Designing a nanobody against a Sphingobacterium cyclophilin-like protein

This site on a cyclophilin-like domain-containing protein from Sphingobacterium mixes aromatic rings with charged side chains and exposed loop backbone. A binder must cover the greasy surfaces without stranding polar groups away from water. All structures and binding effects here are predicted by computation, and none is measured in a laboratory.

Target: MKLKITKGDKVITAILYENPTTRDFIAQLPLTVDMEDFAGKEKIFYPPKKLSTTERKAVSDPKIGDINVYAPWGNIAIFYGSYSGSRDLIRIGKITEGMDSFNVTGTVKNVYFELVEQ

Starting nanobody: QVQLQESGGGLVQAGGSLRLSCAASGRTSSIKAMGWFRQAPGKEREFVAAIRWSSGITNYADSVKGRFTISRDNAKNTVYLQMNSLKPEDTAVYYCAAAVLDSSDSRGDYWGQGTQVTVSS

Folding the sequences together gives this model.
């Protein structure tokens, strides 16, 4: 599954993994959201509908470009900085191109998320 | 800055009930979610329940589903955790947490001091 993220004139691409949390996210696409900066290392937003959070425990190999869900709050988190893994994070995908577009602090307005059918 | 104050902890027999409260004060307009975590002696802190502030979407740990109910009173900036059918393994310090986002301050989670819940067999 491929995700296209449009931020102004920048295009970011990602792959999405198969799991119940990812399916619930995909079911809400397309979305236009403002993304908030969290801790200077991730951009987050809160999807309008609930995501399943029952699948994952464990954490392991955190990498820049990871797309996770923080299970307690149910927010999407795209990591543009180094982070420590957590049992509360559920992996749903990773950025494959365009990661530099998120490597800024502060709010990013009008970010468009859509599934690329293949 | 946000301050969180828990109340309602105590000693209860197995099968009993308790209701925890957490009142938020300070710059509460930026609260996005509130919830409860717990830590038993010798164990890591674990998620219990959370509620999204504006939407009311709830989420629960599997170990408490069907027994615990989270609710909120937005006017009082307070969340509640109704804990029913308590078991000895629910014994822990329960911490209130709040997710706070402010565009001028990218700070994350705030935590209360904790309240002890002890479930006797």
């Amino acid at each position: 599954m491929k995700l296209k993220i449009t931020k102004g004139d920048k295009v970011i691409t990602a792959i999405l993994y198969e799991n119940p949390t990812t399916r619930d996210f995909i079911a809400q696409l397309p979305l236009t959201v403002d993304m908030e900066d969290f801790a200077g290392k991730e951009k987050i937003f809160y999807p309008p509908k609930k995501l399943s959070t029952t699948e994952r425990k464990a954490v392991s190999d955190p990498k820049i470009g990871d797309i996770n869900v923080y299970a307690p709050w149910g927010n999407i988190a795209i990591f543009y900085g180094s982070y420590s893994g957590s049992r509360d994070l559920i992996r749903i995908g990773k950025i494959t191109e365009g990661m530099d577009s998120f490597n800024v602090t502060g709010t990013v307005k009008n970010v468009y998320f859509e599934l690329v059918e293949q | 800055q946000v301050q969180l104050q828990e109340s309602g902890g105590g000693l209860v027999q197995a099968g009993g009930s308790l209701r925890l409260s957490c009142a938020a004060s300070g710059r509460t307009s930026s609260i996005k979610a509130m919830g409860w975590f717990r830590q038993a002696p010798g164990k890591e802190r674990e998620f219990v329940a959370a509620i999204r502030w504006s939407s009311g979407i709830t989420n629960y740990a599997d170990s408490v589903k069907g027994r615990f109910t989270i609710s909120r009173d937005n006017a009082k900036n307070t969340v509640y955790l109704q804990m029913n059918s308590l078991k000895p393994e629910d014994t822990a310090v329960y911490y209130c947490a709040a997710a706070v986002l402010d565009s001028s301050d990218s700070r994350g989670d705030y935590w209360g001091q904790g309240t002890q819940v002890t479930v006797s067999s």

Numbering runs sequentially along each chain, not by an antibody scheme. Every substitution is in the binder, and each mutant is built on and compared with the current lead, initially the starting nanobody.

1. Problem: A33 in CDR1 rests against target W73. What does A33→L do? Solution: It is predicted to weaken binding greatly. Leucine reaches target F38 as well as W73, but the nanobody docks differently, suggesting that the original arrangement lacks room for it.

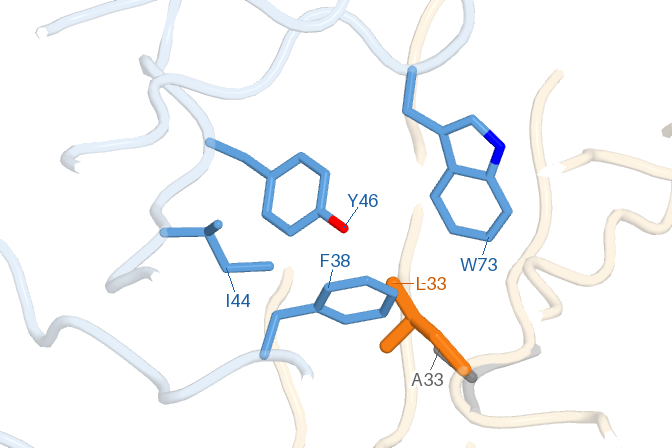
A33→L near target F38, Y46 and W73, with the old side chain gray, the new one orange and target residues blue. In every panel, a dashed line is a polar contact in that particular model; the text follows the consensus of the predictions, so the two can differ.

2. Problem: In CDR3, S103 grazes target T107 and G108 grazes target F38. How do S103→N and G108→L fare together? Solution: The mutant ranks lower. Neither new residue holds a steady contact, and the binder shifts, bringing its R107 against target Y70. The cost cannot be assigned to either substitution.

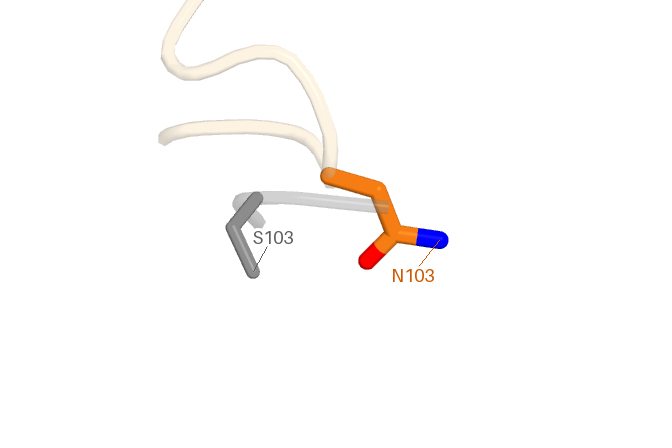
S103→N, with no target residue near enough to draw.

3. Problem: K32 in CDR1 and R52 in CDR2 lie against target Y46, and R52 hydrogen-bonds to the backbone of target P47. What follows from K32→A with R52→K? Solution: The predicted effect is negative. The nanobody reorients, with A32 on target F38 and K52 bonded to the backbone of target D37. Losing the hold on Y46 may be responsible.

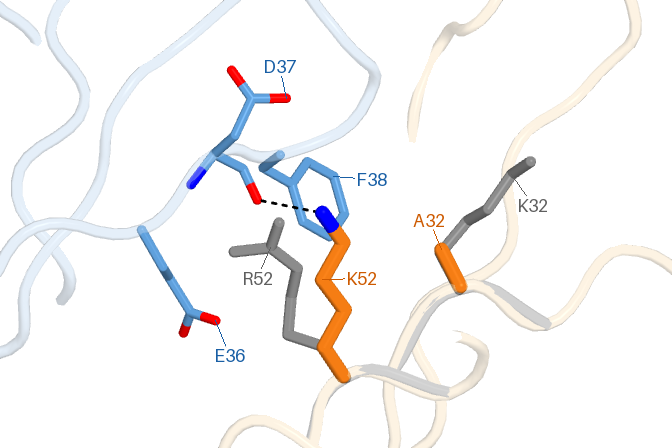
K32→A and R52→K near target E36, D37 and F38.

4. Problem: S106 in CDR3 brushes target D37 and F38. Does S106→N matter? Solution: The mutant ranks about level and is not kept. Asparagine finds no lasting partner, though binder R107 gains a hydrogen bond to the backbone of target D37.

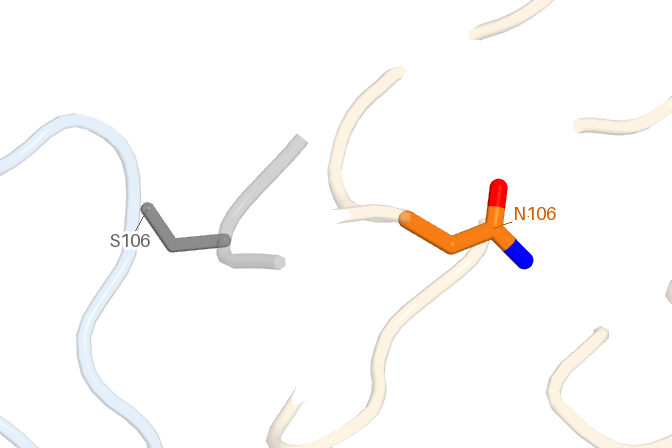
S106→N, with no target residue within drawing range.

5. Problem: N59 in CDR2 hydrogen-bonds to target T53 and the backbone of target A71. What happens with N59→A? Solution: The mutant is far less likely to bind, by the model, and has no reliable placement. A methyl group cannot make those bonds, which probably help position CDR2.

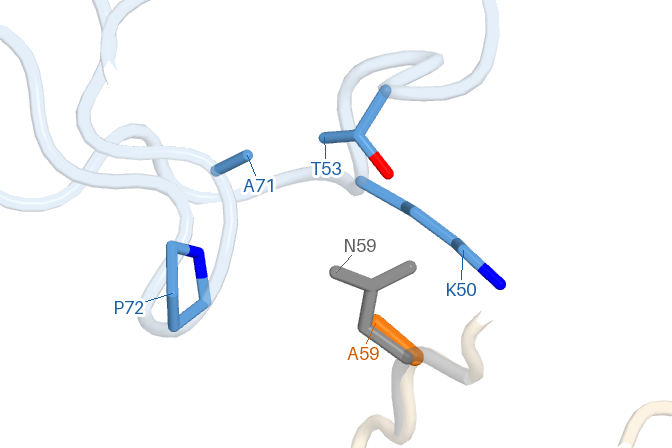
N59→A overlaid on the earlier pose, near target K50, T53, A71 and P72.

6. Problem: S106 still sits lightly against target D37 and F38. What about S106→L? Solution: It comes out far behind in the prediction, with no convincing docking. Since the similarly sized asparagine is tolerated, the loop may need a polar residue here.

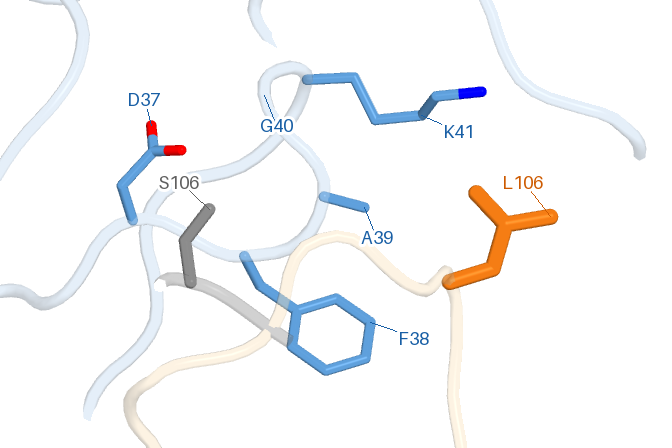
S106→L overlaid on the earlier pose, near target D37, F38 and A39.

7. Problem: G35 in CDR1 just reaches target W73, and A97 in CDR3 rests on it. What do G35→N and A97→L do together? Solution: They are predicted to weaken binding sharply, leaving no dependable complex. Both add bulk near the tryptophan, so crowding is plausible, but their effects are not separated.

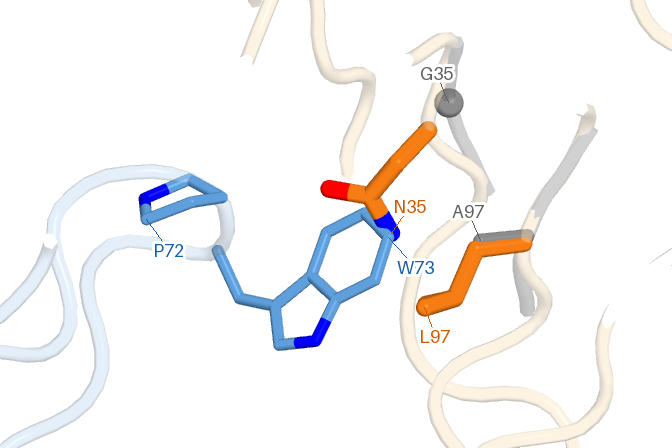
G35→N and A97→L overlaid on the earlier pose, near target P72 and W73.

8. Problem: L101 in CDR3 leans on target E36 and I44. How does L101→Y fare? Solution: The mutant ranks lower. In an altered docking, tyrosine meets target F38, A39, K41 and E42 and hydrogen-bonds to E42. These contacts apparently do not repay the rearrangement.

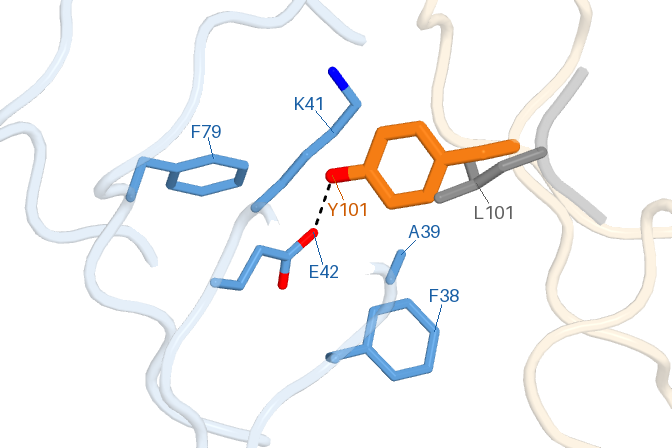
L101→Y near target F38, A39, K41 and E42.

9. Problem: A50 in CDR2 rests on target W73, and L101 on target E36 and I44. What results from A50→G with L101→T? Solution: The pair is predicted to strengthen binding, and this mutant becomes the current lead. G50 only skims target P72 and W73, and T101 skims E36. Binder R52 gains hydrogen bonds to the backbone of target W73 and G74, while binder D109 loses its bond to W73. Smaller residues may let the surfaces settle together, though neither substitution can claim the credit alone.

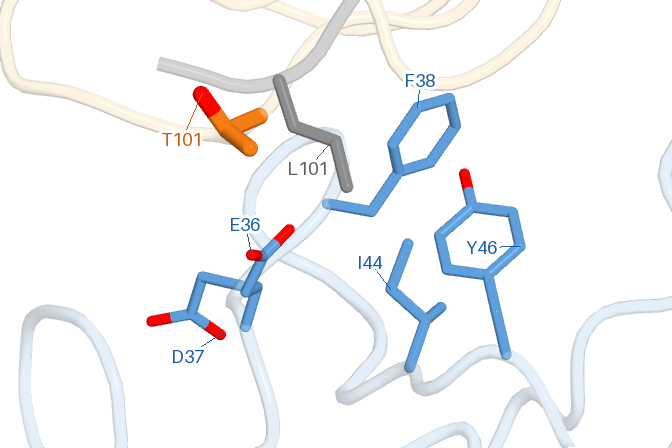
L101→T near target E36, F38, I44 and Y46.

10. Problem: G108 in CDR3 makes glancing contact with target F38. What does G108→V do? Solution: It comes out ahead in the prediction and joins the current lead. Valine touches target Y70 and W73 only lightly, so contacts explain little. Its branched side chain may restrain the loop. The earlier leucine here had a second substitution and a different background, so it offers no clean comparison.

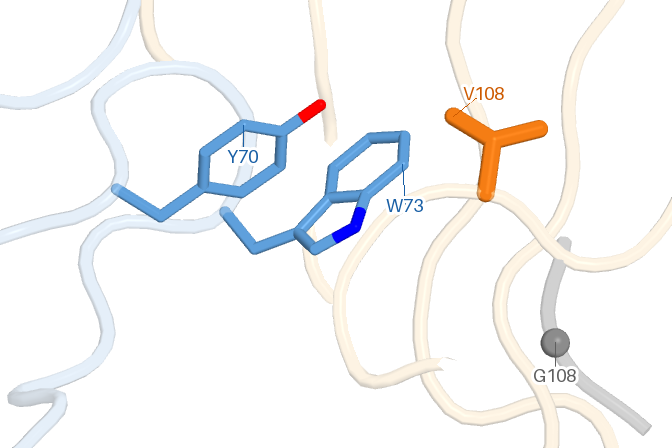
G108→V near target Y70 and W73.

11. Problem: K32 now forms a salt bridge with target E36 and lies on target Y46. R107 in CDR3 lies on target Y70 and hydrogen-bonds with target W73 and S84. How do K32→Y and R107→M fare? Solution: The predicted effect is strongly negative. Y32 meets target F38, Y46 and W73, while M107 keeps Y70 and the W73 bond and adds target S86 and L89. However, the salt bridge and S84 bond vanish, and binder I57 leaves target K49 and K50. Extra greasy contact seems a poor trade for these, even with new backbone bonds from binder S106.

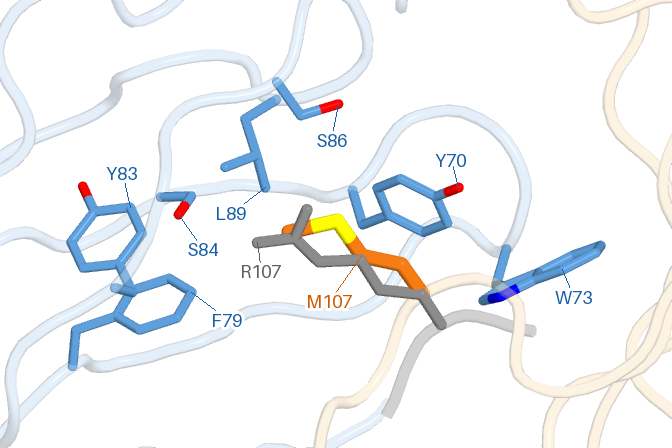
R107→M near target Y70, W73, S84, S86 and L89.

12. Problem: S103 brushes target F38, while R107 engages target Y70, W73 and S84. What follows from S103→L with R107→N? Solution: The mutant ranks far lower, and its placement is uncertain. Asparagine may be too short to span Y70 and S84, although L103 could also contribute.

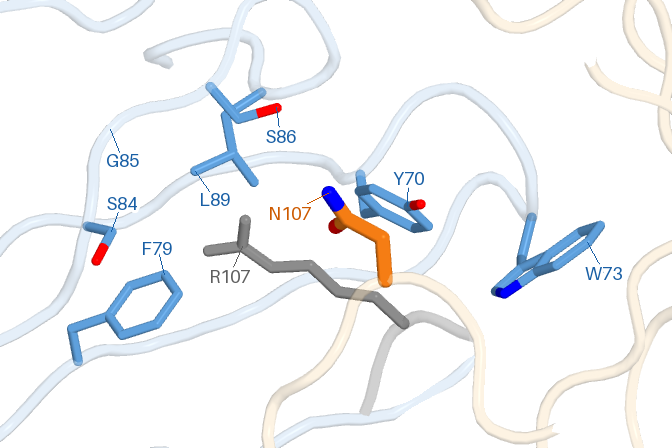
R107→N overlaid on the earlier pose, near target Y70, W73 and S84.

13. Problem: R52 lies on target Y46 and hydrogen-bonds to the backbone of target P47, W73 and G74. What happens with R52→P? Solution: The mutant is more likely to bind, by the model, and becomes the current lead. Proline gives up those bonds and nestles against Y46 and W73, where its compact, rigid ring probably suits the aromatic faces. Binder K32 trades its salt bridge with target E36 for contact with target F38, and the backbone of binder S106 bonds to W73. The gain comes despite binder D105 approaching the like-charged target E42.

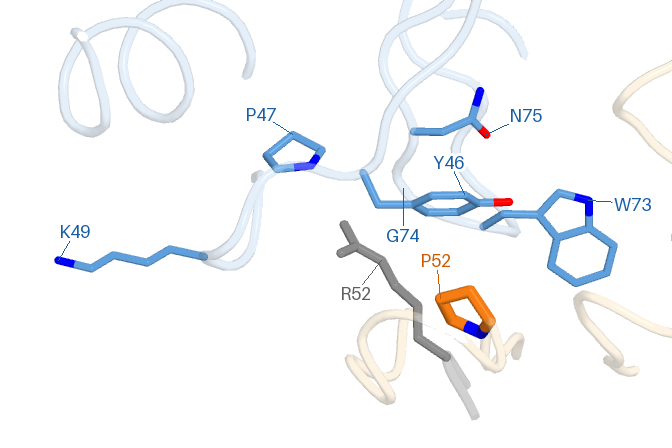
R52→P near target Y46, P47, W73 and G74.

14. Problem: N59 now has only faint contacts, including target K50, T53 and A71 through G74. What does N59→A do in this setting? Solution: It is again predicted to weaken binding greatly, and no trustworthy complex emerges. The faint contacts do not explain this, but the amide's shape and polarity may still fit this spot.

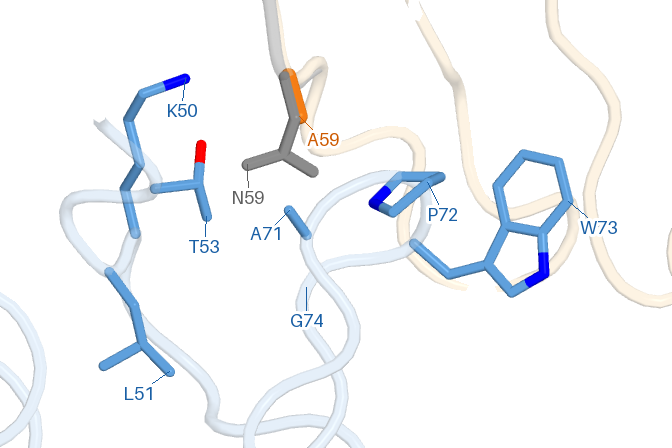
N59→A overlaid on the earlier pose, near target K50, T53, A71 and W73.

15. Problem: S54 in CDR2 grazes target Y46. S106 now sits against target F38 and I44 and hydrogen-bonds to target E42 and W73. How do S54→L and S106→W fare? Solution: They come out far behind in the prediction. L54 still only grazes Y46, and W106 retains just a trace of contact with F38. Binder K32 leaves F38 and its bond to Y46 and returns to target E36. Losing the serine's bonds is the likelier cause, though it is not isolated.

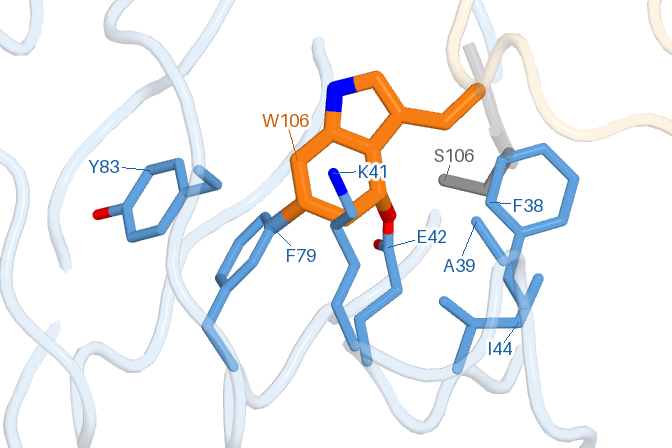
S106→W near target F38, E42 and I44.

16. Problem: N59 lightly borders the target loop around P72, and S104 in CDR3 brushes target F38 and A39. What do N59→F and S104→D do? Solution: The mutant ranks far lower. The nanobody docks differently, with F59 on target E36, F45 and Y46 and D104 just reaching target S84. The ring may not fit the asparagine's place, but the added charge could matter too.

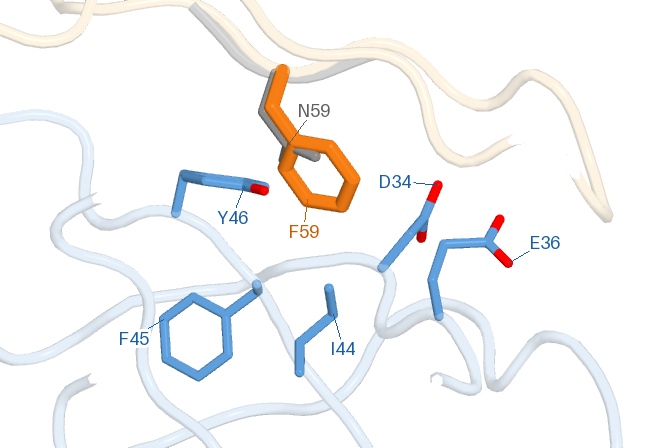
N59→F near target E36, F45 and Y46.

17. Problem: A97 now touches target W73 only lightly. What results from A97→D? Solution: The predicted effect is large and negative. Aspartate contacts and hydrogen-bonds to W73, but the binding orientation changes. One likely reason is that a larger, charged group is hard to bury beside the ring.

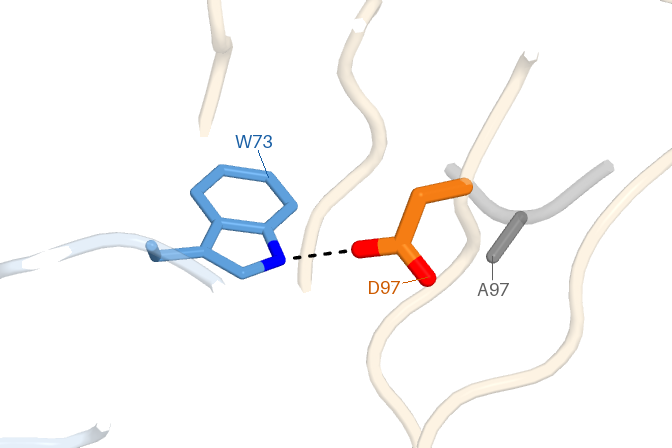
A97→D beside target W73.

18. Problem: G50 skims target P72 and W73. How does G50→P fare? Solution: Binding becomes far less likely, by the model, with no settled docking. Proline may crowd the target loop or distort the binder's own strand, in ways that glycine and alanine do not.

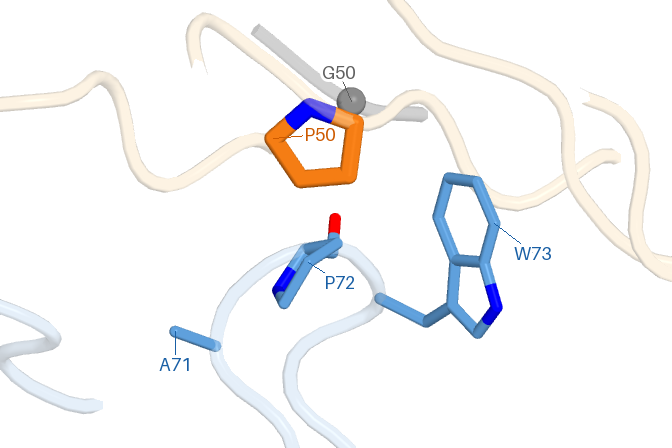
G50→P overlaid on the earlier pose, near target A71, P72 and W73.

19. Problem: A97 remains in slight contact with target W73. What does A97→L do alone? Solution: It is predicted to weaken binding severely, and the complex cannot be placed reliably. Since both greasy leucine and charged aspartate fare badly, size is the probable constraint.

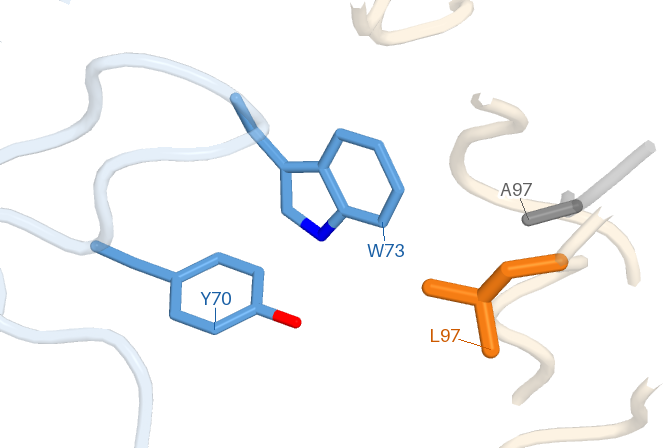
A97→L overlaid on the earlier pose, near target Y70 and W73.

The best design overall is mutant 13, carrying A50→G, R52→P, L101→T and G108→V. It ranks far above the start in predicted binding, and its interface is modelled with confidence.

Final nanobody: QVQLQESGGGLVQAGGSLRLSCAASGRTSSIKAMGWFRQAPGKEREFVAGIPWSSGITNYADSVKGRFTISRDNAKNTVYLQMNSLKPEDTAVYYCAAAVTDSSDSRVDYWGQGTQVTVSS

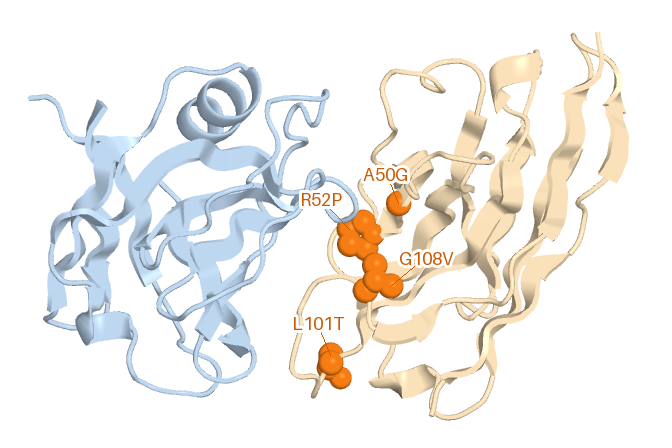
The final complex, with the target pale blue, the binder pale orange and side chains that differ from the start as orange spheres.

The predictions favor a binder that surrounds target W73 with compact residues: alanine at 33 and 97, the original alanine at 99, and proline at 52, which also meets target Y46. Glycine at 50 and threonine at 101 are favored as a pair, and valine is favored over glycine at 108.

Around this center, the predictions favor keeping polar side chains. Binder N59 resists every replacement tried. Binder S106 bonds to target E42 and W73, R107 spans target Y70 and S84, and K32 engages target F38 and Y46, although K32 and R107 are changed only in pairs. Other contacts go untested: binder F37 and F47 cover target P72, E44 and R45 hold target R87, and I57 and T58 meet target K50.

The predictions argue against larger residues at 33 and 97, proline at 50, tyrosine at 101 and bulky hydrophobic groups at 106. New contacts count for little when the nanobody must reorient to make them.